The target is a putative xanthine dehydrogenase accessory factor from Cyanophyceae.

Target sequence: MLSRGPLVVATVVRTQGSVPHQAGAKLAVGSDGTLLGTIGGGAAEAEVIARAQTLLQTAVPVGDGDGESSPAGMQVSLDLNSPPLGVCGGRMHIWLQRWQGSLAQTLVAQILQALTQGPRAWLITPLDPQGFPYLRLGDSNVEHFASLPSRPQLLAGSWVEPLLPSPTLLIVGAGHCGLSLAQIAHLAGFRIWVQDDRPDWVTPQRFPVAERLCSEPFAQLIPHLHRIPQLYIALVTRSYSLDCQILRAIYHSGLTPHYLGMIGSRKRVQTVLRTLAQEGIPETAVS

Starting minibinder sequence: MKIKDASNEELIDEFEKELKEGGYENTEDGKEAFGLARFARETEDPRMKAVLALAFFDVVERIKQ

Computed backbone of the complex, before any changes:
Amino acid sequence: MLSRGPLVVATVVRTQGSVPHQAGAKLAVGSDGTLLGTIGGGAAEAEVIARAQTLLQTAVPVGDGDGESSPAGMQVSLDLNSPPLGVCGGRMHIWLQRWQGSLAQTLVAQILQALTQGPRAWLITPLDPQGFPYLRLGDSNVEHFASLPSRPQLLAGSWVEPLLPSPTLLIVGAGHCGLSLAQIAHLAGFRIWVQDDRPDWVTPQRFPVAERLCSEPFAQLIPHLHRIPQLYIALVTRSYSLDCQILRAIYHSGLTPHYLGMIGSRKRVQTVLRTLAQEGIPETAVS
Amino acid sequence: MKIKDASNEELIDEFEKELKEGGYENTEDGKEAFGLARFARETEDPRMKAVLALAFFDVVERIKQ
């Protein structure tokens, strides 16, 4: 959308009472009339679109001088108790931000890089008509990271949004549970990796949503797993022996997934954990 | 109770009961479904809990067909 001209991003930054959508909801309005996202629909959304179109019409032509241009941001406050906006009884505070020119294009490229390659980053949007969004990186040496949120929220006059790469779910086991899990997790926004040492089971036909299919031994996958920023692992094998082998490999590799879980009865799971504990692998390392 | 008002854990309980009443308790597919139900109940990660519960519902529907 940005390469086709200026756009406005509307963000719900604060709500009070009963509202059609929560804080963090977004709507993008392109200069060609294209819409992406929603803030709840109805008369409230129509008013925001009209305000965004006005902000687009006041855009300054692209040039080298970014001096005293017209403001690129504005706040819109909607009272949903009063006609004509509705009868929901709540109030929404929405920030409209115009994205235009080489500054906006550079920031979009930086956002895309952070979302695909890391490190962890936050998009900071000052609620100042003369300001512009910028990134804060997680590899920076700063005390401010102790205060930066894990969820979108308003802090000190700025809307602060963590930029989280899509999580990756590694499914170990390509049986029926693995098939169902891959489909559901993909719909839930996971990147899907599937491993099973039986080549006939890890095929694109069985797993069309999988980003990566691996029939090699699990240990050969480990170097690739270290590069995944937000790794989830689900063991859905039907083999106690395979579960133990995989958990040993994870432990000895130093891999620290965000999530690690396995299928089975509680008794079976505790038996696996006791077996590994007898080998010197603590339960905290693999649960 | 009414199904539309039930929590995910209450729905898991009802579907497990249906599998037992339908005689699936000793089948390989049934044992796998019960293992997935436990996995869904006991995981603490909210995103994985939701995903695992939905996957369990999908497996139950396949077994009943």
């Amino acid at each position: 959308m940005l390469s086709r001209g200026p756009l406005v991003v509307a963000t719900v930054v604060r709500t009070q009472g009963s509202v059609p959508h929560q804080a963090g909801a977004k709507l993008a309005v392109g200069s060609d009339g294209t819409l992406l996202g929603t803030i709840g629909g109805g008369a409230a959304e129509a008013e925001v679109i009209a305000r965004a179109q006005t902000l687009l019409q006041t855009a300054v032509p692209v040039g080298d001088g970014d001096g005293e241009s017209s403001p690129a941001g504005m706040q819109v406050s909607l009272d949903l108790n009063s006609p004509p906006l509705g009868v929901c009884g709540g109030r929404m505070h929405i920030w409209l931000q115009r994205w235009q020119g080489s500054l906006a294009q550079t920031l979009v490229a930086q956002i895309l890089q952070a979302l695909t390659q890391g490190p962890r980053a936050w998009l900071i949007t000052p609620l100042d008509p003369q300001g512009f969004p910028y990134l804060r990186l997680g590899d920076s040496n700063v005390e401010h990271f102790a205060s930066l949120p894990s969820r979108p929220q308003l802090l000190a006059g700025s809307w602060v949004e963590p930029l989280l790469p899509s999580p990756t779910l590694l499914i170990v086991g390509a049986g029926h549970c693995g098939l169902s899990l891959a489909q559901i997790a993909h719909l839930a926004g996971f990147r899907i990796w599937v491993q099973d040492d039986r080549p006939d089971w890890v095929t694109p036909q069985r797993f069309p949503v999988a980003e990566r299919l691996c029939s090699e031994p699990f240990a050969q996958l480990i170097p690739h797993l270290h590069r995944i920023p937000q790794l989830y692992i689900a063991l859905v094998t039907r083999s106690y022996s395979l579960d133990c082998q995989i958990l040993r490999a994870i432990y000895h590799s130093g891999l620290t997934p965000h999530y690690l879980g396995m299928i089975g009865s509680r008794k079976r799971v505790q038996t696996v954990l006791r077996t590994l504990a007898q080998e010197g692998i603590p339960e905290t390392a693999v649960s | 109770m009414k199904i539309k008002d039930a929590s995910n854990e209450e729905l898991i309980d009802e579907f497990e009961k249906e599998l037992k009443e339908g005689g699936y308790e000793n089948t390989e597919d049934g044992k796998e479904a019960f293992g997935l139900a436990r996995f869904a109940r006991e995981t603490e990660d909210p995103r994985m809990k939701a995903v695992l519960a939905l996957a369990f519902f999908d497996v139950v529907e396949r077994i009943k067909q």

Every structure and binding effect here is a computer prediction rather than a measurement.

## Mutant 1: E42K, V51A

Binder Glu42 forms a salt bridge with target Arg266, and binder Val51 rests on the target's Ile184 and Ala185. The mutant scores far below the start, which remains the working design. No reliable binding pose emerges. Lysine may repel the arginine and alanine may leave a hydrophobic gap, but the two effects cannot be separated.

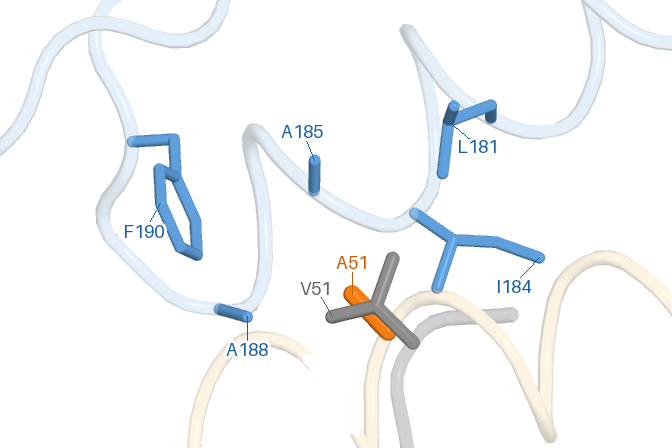
V51A near target Ile184 and Ala185, with the old side chain gray, the new one orange and target residues blue. In every panel, a dashed line is a polar contact in that particular model; only those that persist from model to model count as bonds in the text.

## Mutant 2: T43K, A55Q

Thr43, in a binder loop, hydrogen-bonds to target Tyr259, while Ala55 in helix 3 sits against target Ser180 and Leu181. This pair is predicted to be strongly deleterious. The binder can no longer be placed with confidence, perhaps because glutamine is too bulky for the spot alanine occupies.

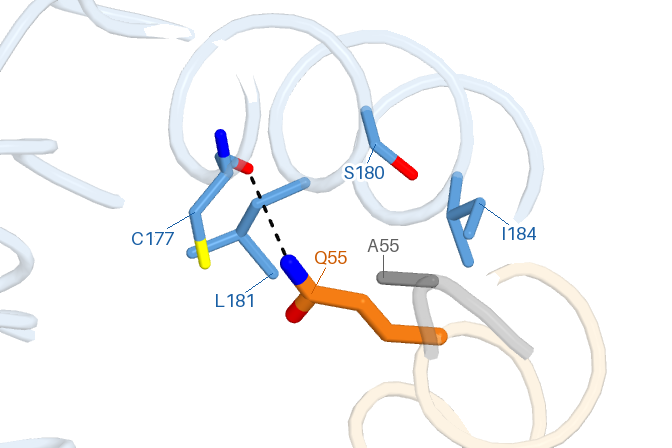
A55Q beside target Ser180 and Leu181.

## Mutant 3: D45Q, L54I, A55L, R62E

The binder's Asp45 touches target Tyr259, Leu54 touches target Ile184, Ala55 meets target Ser180 and Leu181, and Arg62 hydrogen-bonds to target Gln183. The mutant ranks much lower.

Gln45 and Glu62 now hydrogen-bond to target Tyr232 and His176 respectively, Ile54 keeps the old contact, and Leu55 also reaches target Ile184. However, binder Glu32 and Leu36 both leave target Cys177, although Glu32 gains a salt bridge to target Arg238. The larger residue at 55 may be wedging the surfaces apart.

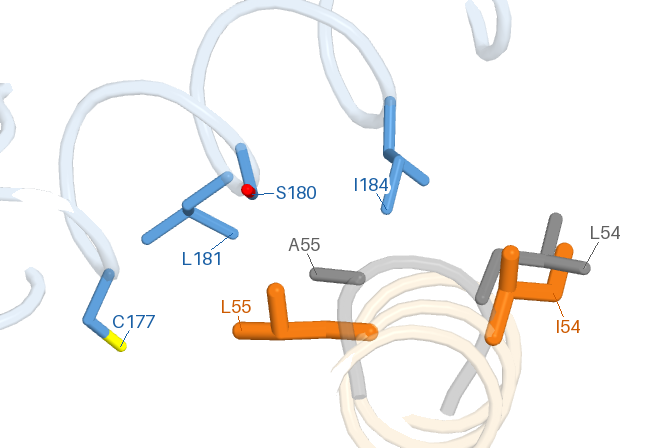
A55L and L54I with target Cys177, Ser180, Leu181 and Ile184.

## Mutant 4: E32L, R38K

In binder helix 2, Glu32 lies against target Cys177, and Arg38 hydrogen-bonds to the target backbone at Met262 and Gly264. Replacing both is expected to hurt badly, and no convincing complex is found. Lysine keeps the charge but probably cannot reproduce the several hydrogen bonds of a guanidinium group.

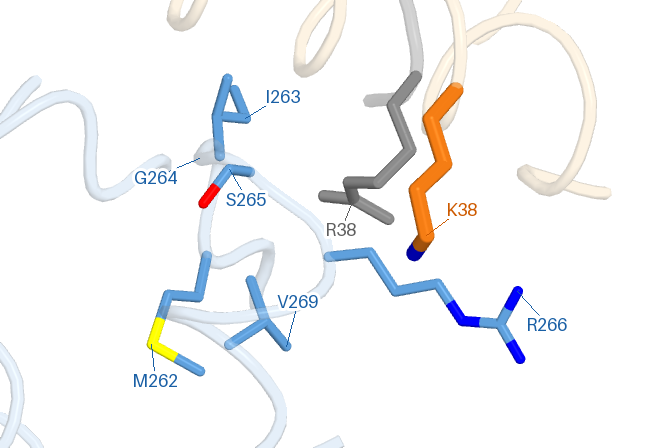
R38K alongside target Met262, Gly264 and Arg266.

## Mutant 5: E42D, T43E

These edits alter the binder's partners for target Arg266 and Tyr259, Glu42 and Thr43. The modelled interface improves, and this becomes the working design.

Asp42 keeps the salt bridge and Glu43 keeps the hydrogen bond. Binder Gly35 gains a backbone-to-backbone hydrogen bond with target Gly264, while binder Met48 loses touch with target Leu169. The new side-chain lengths may let helix 2 settle closer, though neither edit can be credited alone.

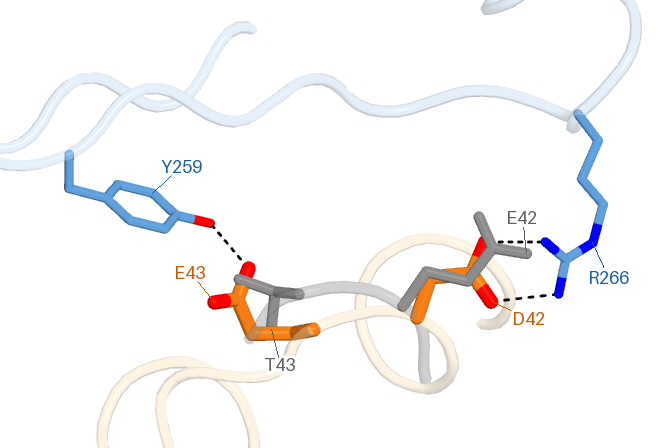
T43E and E42D with target Tyr259 and Arg266.

## Mutant 6: G35S, L36Y, E43W, A55Y

Binder Gly35 and Glu43 hydrogen-bond to target Gly264 and Tyr259. Leu36 contacts target Cys177 and Ile263, and Ala55 faces target Ser180 and Leu181. The result falls far below the working design and lacks a dependable pose. All four side chains grow, so crowding is a plausible cause.

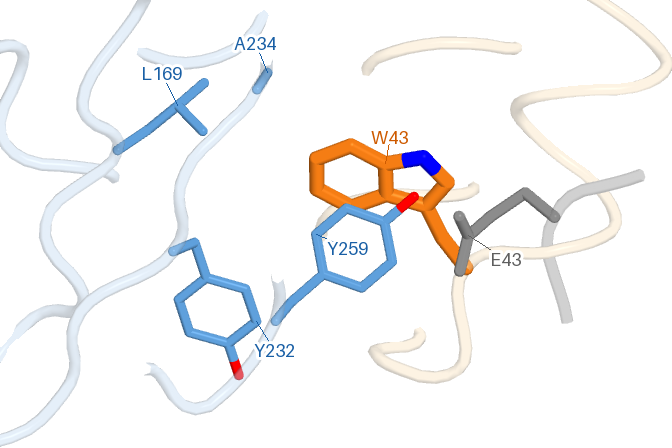
E43W among target Leu169, Tyr232, Ala234 and Tyr259.

## Mutant 7: R38T, M48I, L54Y, D58N

Binder Arg38 holds the target backbone, and Met48 nestles among target Phe190, Tyr232 and Tyr259. Leu54 touches target Ile184, and Asp58 hydrogen-bonds to target Ser180. With these edits the modelled interface deteriorates sharply.

Tyr54 and Asn58 preserve their contacts, but Ile48 loses target Phe190, Thr38 only grazes target Gly264 and Ser265, and the binder's Gly35 hydrogen bond disappears. The shorter, branched residues at 38 and 48 seem to lack the necessary reach.

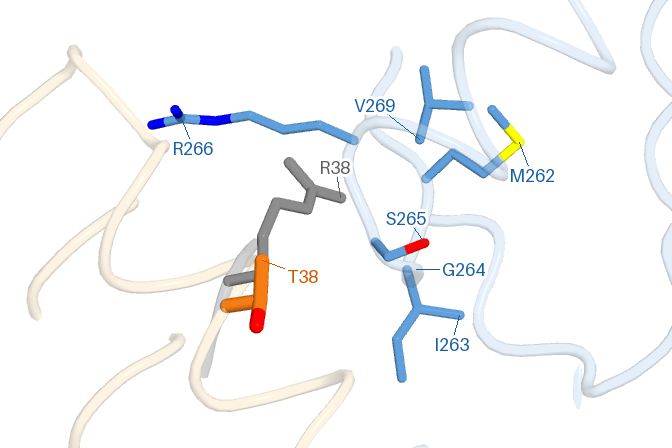
R38T near target Met262, Gly264 and Ser265.

## Mutant 8: E28P, F34L

Binder Glu28 only brushes target Arg238, and Phe34 has no lasting contact with the target. The pair scores well below the working design. Contacts at both positions are unchanged, yet binder Gly35 loses its backbone hydrogen bond. A shift in helix 2 is possible, but the edited residues' own contacts do not explain the large drop.

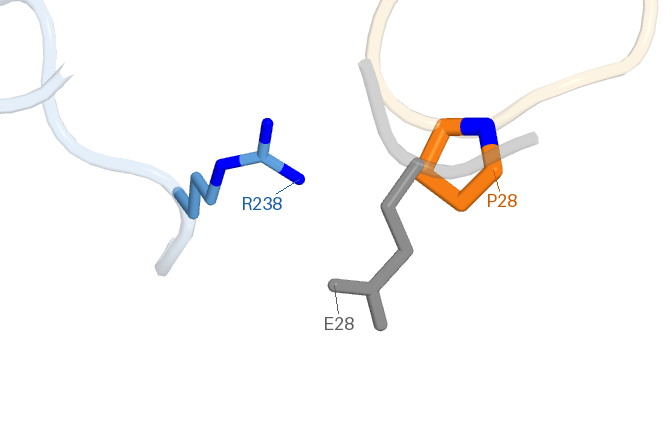
E28P next to target Arg238.

## Mutant 9: E32I, D42S, L54F, A55I

Binder Glu32 and Asp42 form salt bridges with target Arg238 and Arg266, while Leu54 and Ala55 lie along the target helix carrying Leu181 and Ile184. The combination is predicted to be highly deleterious, leaving the binding mode uncertain. Removing two acids and adding bulk at 55 could each contribute.

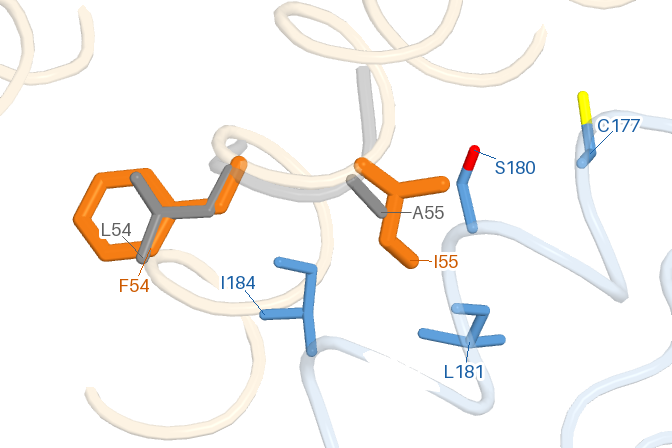
A55I and L54F, overlaid on the working design's pose, with target Ser180, Leu181 and Ile184.

## Mutant 10: K20R, E28P, F39L, D45H

Binder Phe39 packs against target Ala234, Tyr259 and Gly261 through Ile263. Lys20 has no steady contact, and Glu28 and Asp45 merely skim target Arg238 and Tyr232. The mutant ranks higher and takes over as the working design.

Leu39 retains only the contacts with target Gly261 through Ile263, and the other three positions stay peripheral. Elsewhere, binder Asp29 and Val59 reach target His176, and the Val59 backbone hydrogen-bonds to target Ser180. The smaller leucine may allow the binder to reseat, though it is not tested alone. E28P also appears in mutant 8, so its value on its own is unclear.

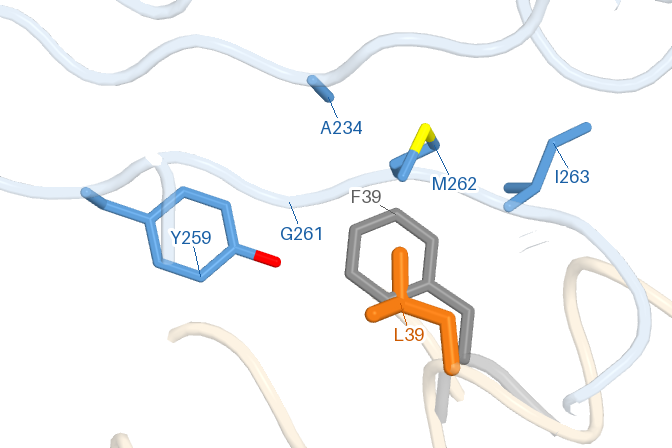
F39L with target Ala234, Tyr259 and Gly261 through Ile263.

## Mutant 11: E9K, R38K, A40V, D42E

Binder Glu9 and Ala40 have no regular target partner, whereas Arg38 bonds to the target backbone and Asp42 pairs with target Arg266. These edits are expected to hurt severely, and they give no trustworthy pose. R38K is shared with mutant 4, which casts suspicion on it without isolating it.

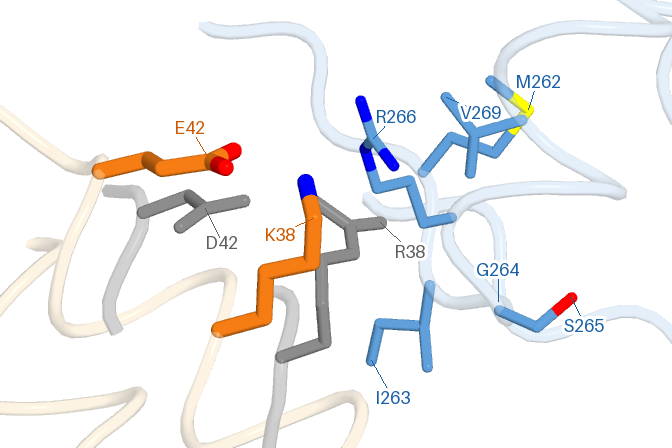
R38K and D42E near target Met262, Gly264 and Arg266.

## Mutant 12: E43R, H45A, R47L, I63L

Binder Glu43 hydrogen-bonds to target Tyr259, and Arg47 bonds to the backbone of target Ala188 while leaning on target Phe190. His45 and Ile63 lightly touch target Tyr232 and His176. The mutant ranks far lower, with no well-defined complex. Disrupting the two polar anchors at 43 and 47 is a likely explanation.

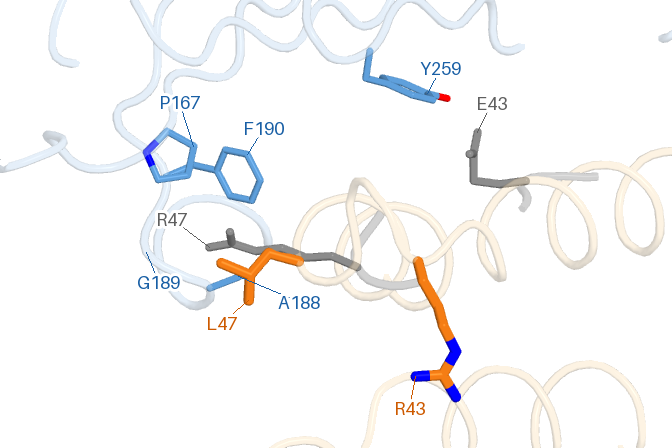
R47L and E43R with target Ala188, Phe190 and Tyr259.

## Mutant 13: D29G, L39N, D58E, V59P

Binder Asp29 engages target His176 and Arg238, and Leu39 covers target Gly261 through Ile263. Asp58 and Val59 both hydrogen-bond to target Ser180, with Val59 also touching target His176 and Cys177. The predicted effect is strongly deleterious, and the binder's placement becomes unreliable. Glycine and proline may weaken both helices, while asparagine makes a hydrophobic contact polar.

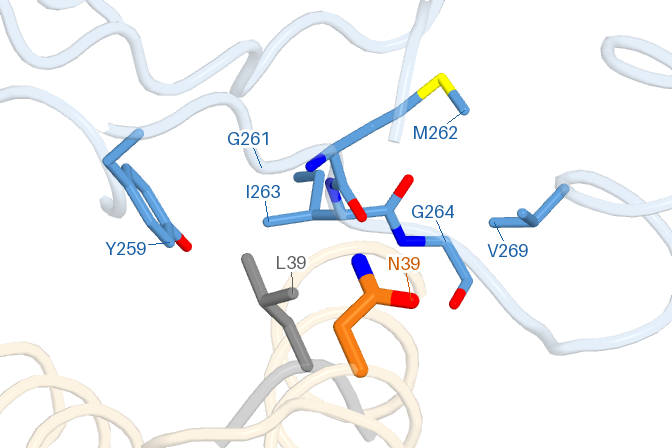
L39N, superimposed on the working design's pose, beside target Gly261, Met262 and Ile263.

## Mutant 14: F34L, L54F, F57R, V59A

Binder Phe34 and Phe57 make no steady target contact. Leu54 rests on target Ile184, and Val59 meets target His176, Cys177 and Ser180. This mutant scores above the working design and replaces it.

Leu34 and Arg57 stay out of the interface, and Phe54 only grazes target Ile184. The Ala59 backbone hydrogen-bonds to both target His176 and Ser180. Binder Ile63 now packs against target His176, and binder Ala55 trades target Ser180 for Ile184. Trimming position 59 may let helix 3 fit more closely, though the four edits are only tested together.

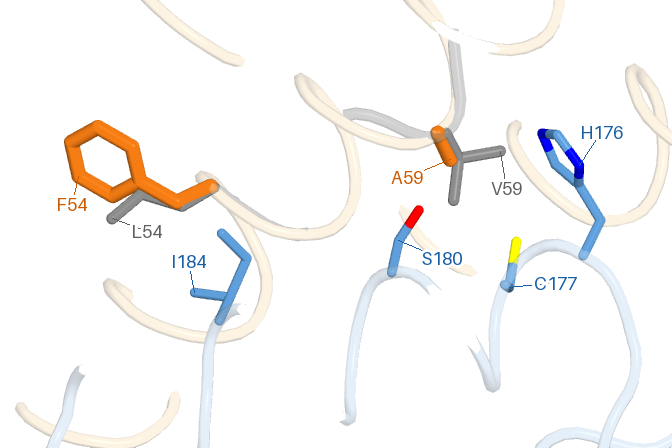
V59A and L54F with target His176, Cys177, Ser180 and Ile184.

## What the predictions favor

Mutant 14 is the best design overall and ranks far above the start, combining its own edits with those of mutants 5 and 10.

Final sequence: MKIKDASNEELIDEFEKELREGGYENTPDGKEALGLARLARDEEHPRMKAVLAFAFRDAVERIKQ

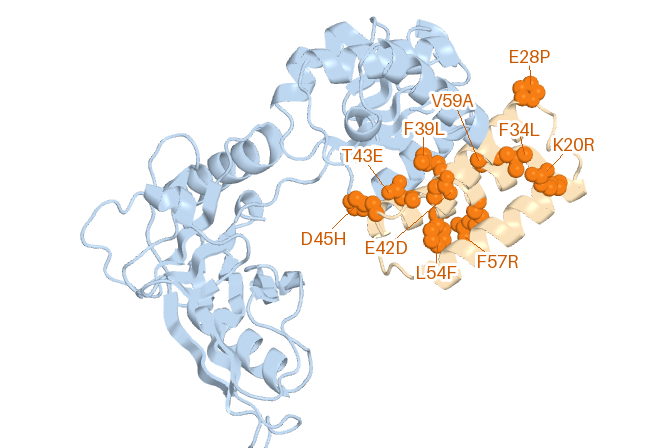
The final complex, with the target pale blue, the binder pale orange and side chains that differ from the start as orange spheres.

In binder helix 2, the predictions favor acids facing the target's arginines: Asp29 and Glu32 for target Arg238, and Asp42 for target Arg266. Between them, binder Gly35 and Arg38 hydrogen-bond to the target backbone around Gly264, while binder Leu36 and Leu39 supply medium-sized hydrophobic side chains. The binder's Glu43, Arg47 and Met48 offer long side chains to the target's aromatic patch of Phe190, Tyr232 and Tyr259. In helix 3, compact Val51, Ala55 and Ala59, together with hydrogen-bonding Asp58, suit the target helix from His176 to Ala185.

The binder changes to avoid are replacing Arg38, enlarging Ala55, putting positive charge at 42 or 43, and placing helix breakers at firm contact positions. Each appears only alongside other edits, so these are trends in the predictions rather than isolated effects.